Researcher: Which surface of Listeria phosphoglycerate mutase does this minibinder cover?

Target: MTGKLYLHLTRHGETMFNKMERIQGWSDTPLTVPGKEVAKSLGRGLDLKFDAVYTSDLRRTVETVRLVLQESKQTHLKETMLKDLRELCFGEFEGLPSADMFETVLTHLGYESGEAGMAQTSFAEIVSGVCELDTTNTAEPWEVMETRVKRALETIIQREASEAEKHILVVAHGLTINTAISLIAPEKVDPLLENASITTLLYEADSLTVQTVGDTSYILAGQK

Starting binder: GKEEQERKDREAFNKWLLFAFLFQTYRPPDTDPKERGRFKKYLERYLKFLEENDSSPVSKHVQKHIRFMLKKLDDVDNGKDKDPDKDYFLL

Folding the sequences together gives this model.
Amino acid sequence: MTGKLYLHLTRHGETMFNKMERIQGWSDTPLTVPGKEVAKSLGRGLDLKFDAVYTSDLRRTVETVRLVLQESKQTHLKETMLKDLRELCFGEFEGLPSADMFETVLTHLGYESGEAGMAQTSFAEIVSGVCELDTTNTAEPWEVMETRVKRALETIIQREASEAEKHILVVAHGLTINTAISLIAPEKVDPLLENASITTLLYEADSLTVQTVGDTSYILAGQK
Amino acid sequence: GKEEQERKDREAFNKWLLFAFLFQTYRPPDTDPKERGRFKKYLERYLKFLEENDSSPVSKHVQKHIRFMLKKLDDVDNGKDKDPDKDYFLL
């Protein structure tokens, strides 16, 4: 395949659990009014014509993409939902205040509470602690997250790569996007990605590269 | 070689993710200048530690974001009420 394949990744809009600062991996709540407005602004500001559209199967990504496509006047496109694009599952911690989860896990691992304890550990250790504490057997080990995000990218590339230049919209989640970046160019990760910012990956000549991370120019154009 | 560099990059990535969650989880309310001052001092110490001890590209990226977060906290101190979008690392 000699054509350039661009994957334009963005996060869903703000949800109720985002506003409430509650853990939201596989649990799912509606977009807030500001979350919908951010999605509409992105749609108004996009000057790209998409050849295909992907989301996770979590409704916050589907709700976001439908607003983006409506406002960008591309409603002939239908999203393909991929389970492999889901956010990390936090098991029994889903829906709990984020601080409560972190404090519970820090105590479990033997660290100090608060930012001091957080500075002494890693996210991989936190996720391992979540899995150890989870009584539902649904929390995902970090390796499982990495494996399925890699598989999601491979699926999209296999389906969409061609001799032509193509642009693919992917609406997903914060950890999902940063996991994708980390698999390709870990030095480019940005865990503080702005809502509705665009991260662009390029697949060309059997190589996947990170072109831009967290580009806000489209949102800004749509807010004018 | 390259495998060791990839392992180091993943470890740095996991530290960076945790730092983003630290900021999201423990950011003091704008109405509490005492806690904001304490949190700023913690970020300043961590920034200094990274500047002195870790020259990796991921560390430089973290340092840039700590400086950005310190600026946002300074803006609150100076009465520049930004209504910050909750745009950093929402799940």

Modeller: A stretch of helices and loops with nonpolar patches among acidic residues. The binder's three helices and its tail loop all touch it. Every structure and binding effect here is computed, not measured.

Researcher: Binder Phe21, in helix 1, rests against target Phe102 and Phe123. Is F21V worth making?

Modeller: Probably not; binding is predicted to fall. No reliable pose emerges, but valine is probably too short to replace the ring between those aromatics.

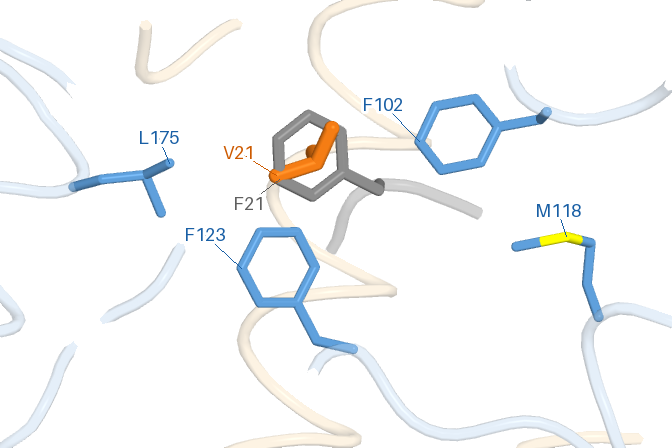
F21V near target Phe102 and Phe123, with the old side chain gray, the new orange and target residues blue. Here and below, any dashes link polar atoms that lie close in one sampled model; the discussion ignores those that don't recur across predictions.

Researcher: Binder Leu17, a turn earlier, sits among target Phe123, Trp142, Leu175 and Pro191. Does L17F impair binding?

Modeller: Yes, predicted binding weakens. The mutant cannot be placed with confidence; a ring may overfill this pocket.

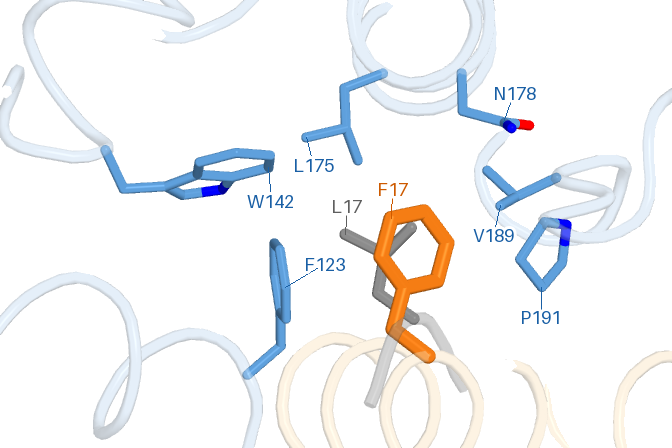
L17F among target Phe123, Trp142, Leu175 and Pro191.

Researcher: Binder His61, in helix 3, hydrogen-bonds to target Val189's backbone, while the tail's Phe89 grazes target Arg11, Pro191 and Leu193. Tell me what H61N with F89S does to affinity.

Modeller: It raises predicted affinity, and both edits enter the baseline. Asn61 keeps the backbone bond, and Ser89 hydrogen-bonds to target Arg11 and Asn18. Serine plausibly suits those polar neighbours, though neither edit is tested alone.

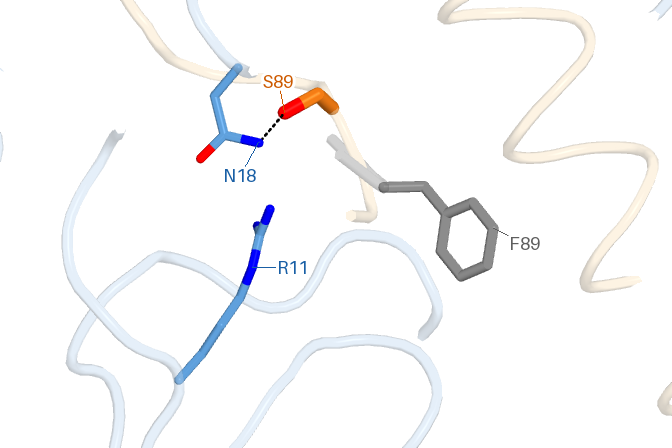
F89S near target Arg11 and Asn18, with the old binder laid onto the new pose.

Researcher: Binder Thr25, in helix 1, touches target Ala99 and Phe102. Is T25H worthwhile?

Modeller: Probably, yes. A large gain is predicted, so it joins the baseline. His25 hydrogen-bonds to target Glu21, a partner presumably beyond threonine's reach.

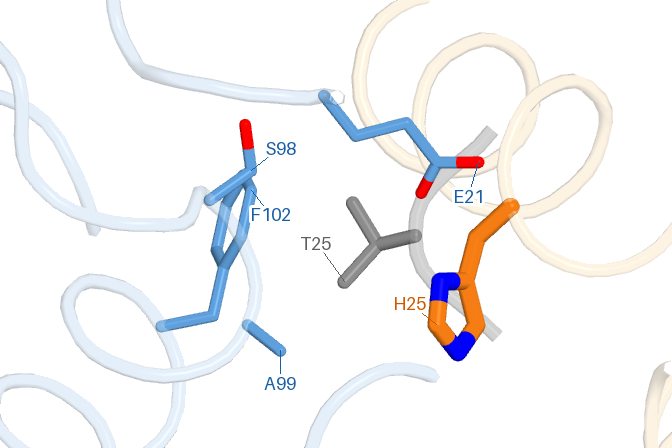
T25H with target Glu21, Ala99 and Phe102.

Researcher: Binder Ala20, in helix 1, meets target Pro191. Does A20L hurt binding?

Modeller: Yes, modelled binding drops. Leucine touches both Pro191 and Leu192 of the target, so the contacts don't explain the loss.

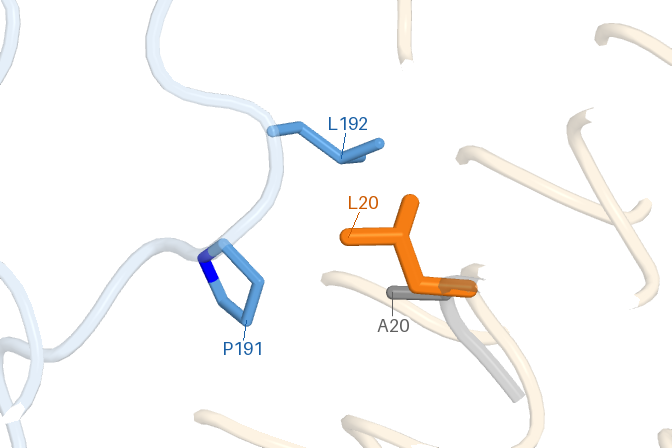
A20L beside target Pro191 and Leu192.

Researcher: Binder Lys15, in helix 1, hydrogen-bonds to the target backbone at Ala119 and Thr121. The tail's Leu91 makes a backbone bond to target His12 and nestles against Ile23, Gln24, Glu87, Phe90 and Leu175. What do K15L and L91H do to affinity?

Modeller: They lower it sharply in the prediction. Leu15 loses lysine's bonds. His91 makes backbone bonds to target Arg11 and Asn18 but leaves His12, Phe90 and Leu175. Either lost bonding or lost nonpolar packing could be responsible.

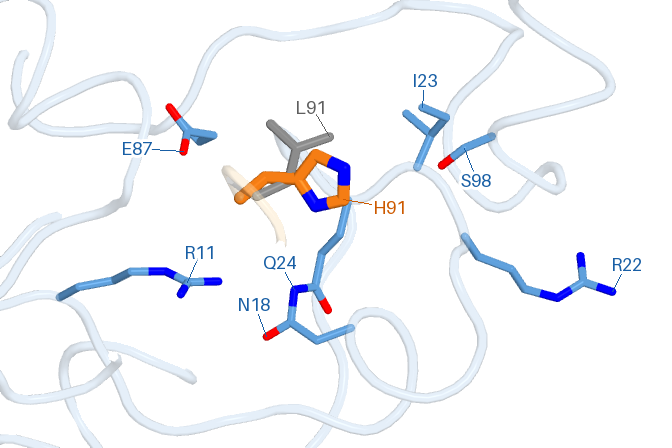
L91H with target Arg11, Asn18, Ile23 and Glu87.

Researcher: Binder Tyr42, in helix 2, lies against target Glu115, Ala116 and Ala119. Is Y42N worth it?

Modeller: Not for binding; little change is expected, so the baseline stays. Asn42 hydrogen-bonds to target Glu115 while binder Arg38 loses its salt bridge there, perhaps an even trade.

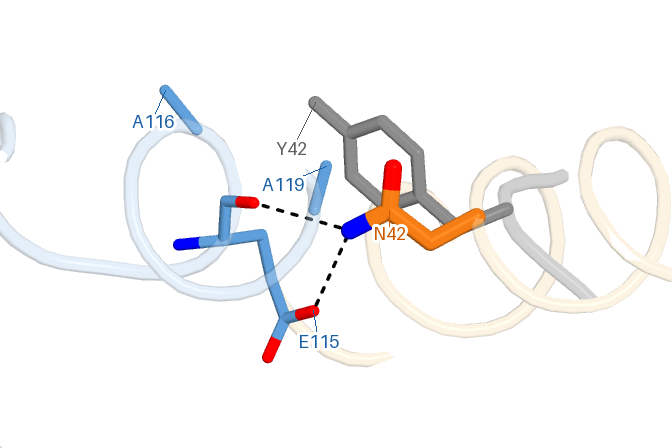
Y42N beside target Glu115, Ala116 and Ala119.

Researcher: Binder Glu35, also in helix 2, sits near the like charge of target Glu115. Does E35N impair binding when Y42L replaces that same tyrosine?

Modeller: Yes, the predicted loss is large, and no dependable pose results. Removing a repulsion would ordinarily help, so leucine's lack of a polar group may matter, but the edits aren't separated.

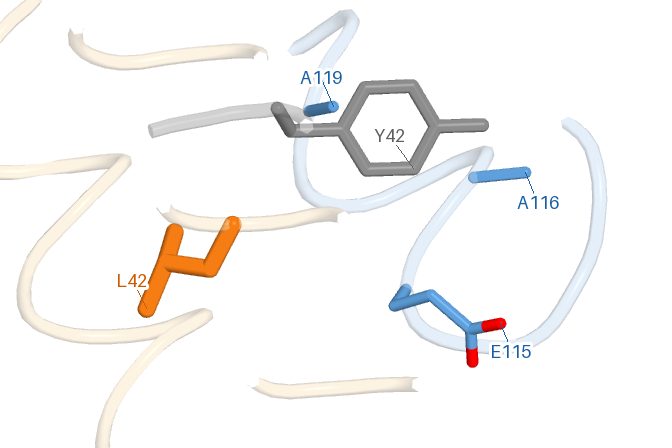
Y42L laid onto the earlier design's pose, near target Glu115, Ala116 and Ala119.

Researcher: Binder Phe21 contacts target Phe102 and Phe123, and binder Asn61 bonds to the target backbone at Glu187 and Val189. Tell me how F21M with N61G affects affinity.

Modeller: Computed affinity falls steeply. Met21 keeps both aromatic partners, whereas Gly61 loses its bonds and may loosen helix 3. Both edits could contribute.

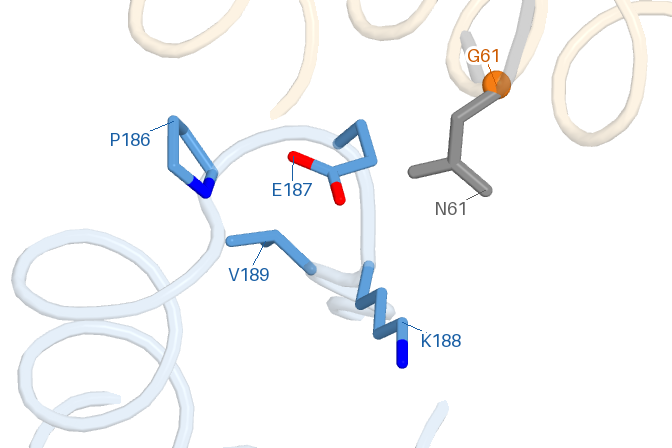
N61G near target Glu187 and Val189.

Researcher: Binder Trp16, in helix 1, covers target Val189, Asp190 and Pro191, and binder Tyr42 still meets target Glu115, Ala116 and Ala119. Is W16L with Y42N worth making?

Modeller: Probably, yes. A gain is predicted, and both are carried forward. Leu16 keeps only target Pro191; Asn42 bonds to target Glu115's backbone and touches Met118 and Ala119. Since Y42N alone was neutral, W16L probably matters, by itself or in combination. A smaller residue may let helix 1 settle, as binder Leu18 now reaches target Phe123.

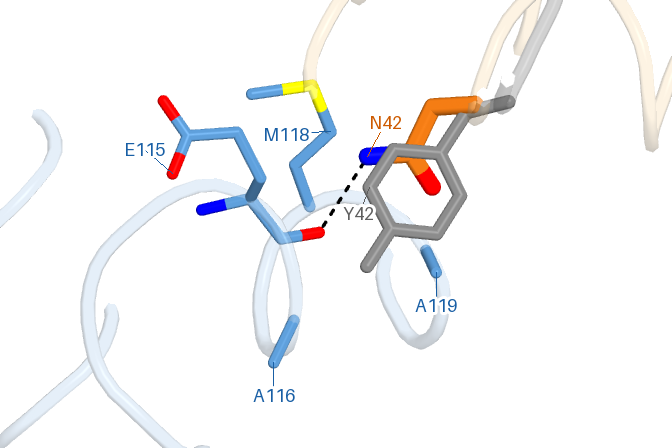
Y42N with target Glu115, Met118 and Ala119.

Researcher: Binder Leu22, in helix 1, touches target Phe102 and Met118. The tail's Asp87 forms a salt bridge with target Arg11 and a hydrogen bond with Asn195, but lies near Glu14. Do L22Y and D87R impair binding?

Modeller: No, predicted binding holds about level; neither is kept. Tyr22 retains both partners, and Arg87 pairs with target Glu21, possibly replacing one salt bridge with an equivalent.

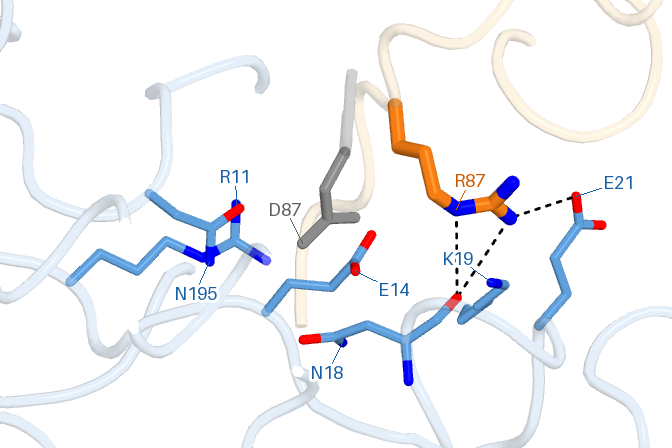
D87R among target Arg11, Glu14, Asn18 and Glu21.

Researcher: Binder Asn61 still bonds to the target backbone at Glu187 and Val189. What does N61Y do to affinity?

Modeller: It greatly lowers predicted affinity. Tyr61 bonds to the backbone of target Lys188 and Val189, so missing bonds are no explanation. Its bulk may shift the binder, whose Leu17 loses target Pro191, though neutral mutants lose that contact too.

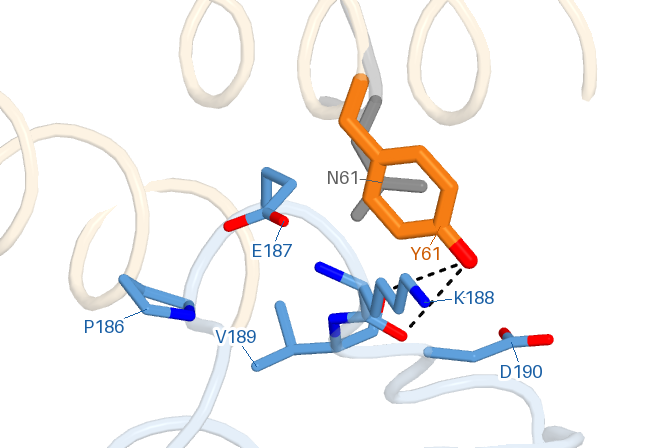
N61Y against target Glu187, Lys188 and Val189.

Researcher: Binder Gln24, in helix 1, brushes target Glu21. Binder His65, in helix 3, bonds to target Val189's backbone and touches Asp190. Does Q24K with H65N weaken binding?

Modeller: No, it is expected to stay about the same, and the baseline stands. Lys24 bonds to target Asn18's backbone, perhaps offsetting the bond that the shorter Asn65 loses.

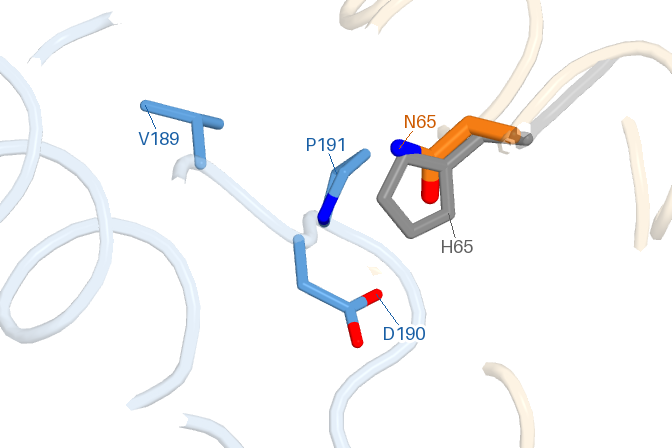
H65N near target Val189, Asp190 and Pro191.

Researcher: The binder's terminal Leu91 now contacts target Ile23, Glu87, Phe90 and Leu175. Is L91F worthwhile?

Modeller: Not for binding; no real change is predicted, so leucine stays. Phenylalanine keeps the three nonpolar partners, suggesting either hydrophobic side chain serves.

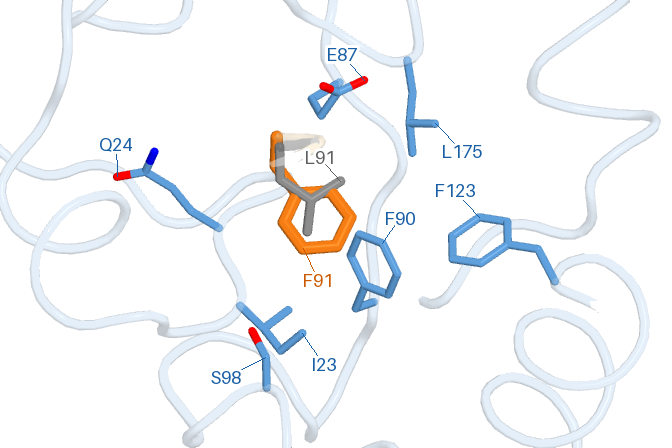
L91F among target Ile23, Phe90 and Leu175.

Researcher: Binder Phe13, in helix 1, leans on target Trp142, Ser182 and Val189, and binder Asp87 still pairs with target Arg11. Tell me what F13E with D87N does to affinity.

Modeller: It leaves modelled affinity about unchanged, and neither is adopted. Glu13 hydrogen-bonds to target Ser182, and binder Asn87 to target Asn18's backbone. These bonds may compensate for the lost packing and salt bridge.

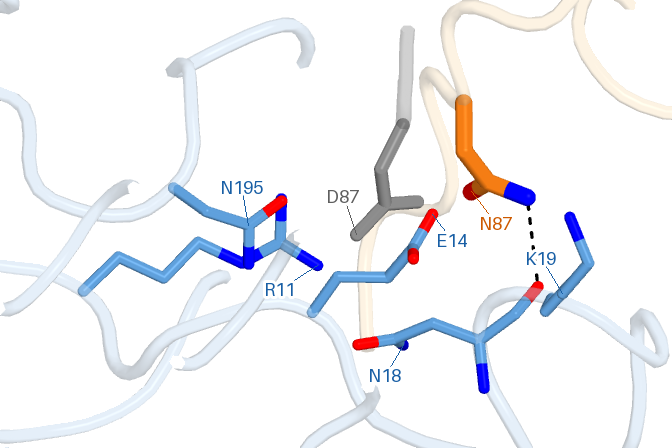
D87N with target Arg11, Asn18 and Asn195.

Researcher: Which design comes out best?

Modeller: The one carrying W16L, T25H, Y42N, H61N and F89S, predicted to bind far better than the start.

Its sequence: GKEEQERKDREAFNKLLLFAFLFQHYRPPDTDPKERGRFKKNLERYLKFLEENDSSPVSKNVQKHIRFMLKKLDDVDNGKDKDPDKDYSLL

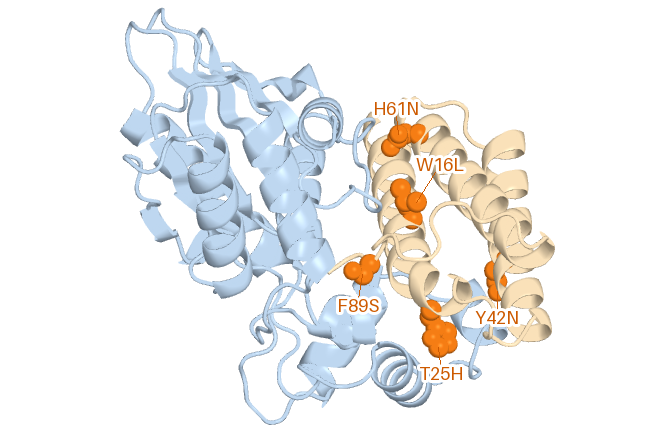
The final complex, with the target pale blue, the binder pale orange and side chains that differ from the start as orange spheres.

Researcher: So what does this target want from a binder?

Modeller: The predictions favor a closely fitted nonpolar face on helix 1: Leu17 and Phe21 against target Phe123, with small Ala20 and probably leucine at 16 against target Pro191. Around that core they favor hydrogen bonders, most clearly His25 for target Glu21. Asn61 along the target backbone and Ser89 beside target Arg11 are supported as a pair. Binder position 91 accepts leucine or phenylalanine, and 42 accepts tyrosine or asparagine.

They disfavor valine at binder position 21 and extra bulk at 17, 20 or 61. They also argue against K15L with L91H, E35N with Y42L, and F21M with N61G, without singling out either member of each pair.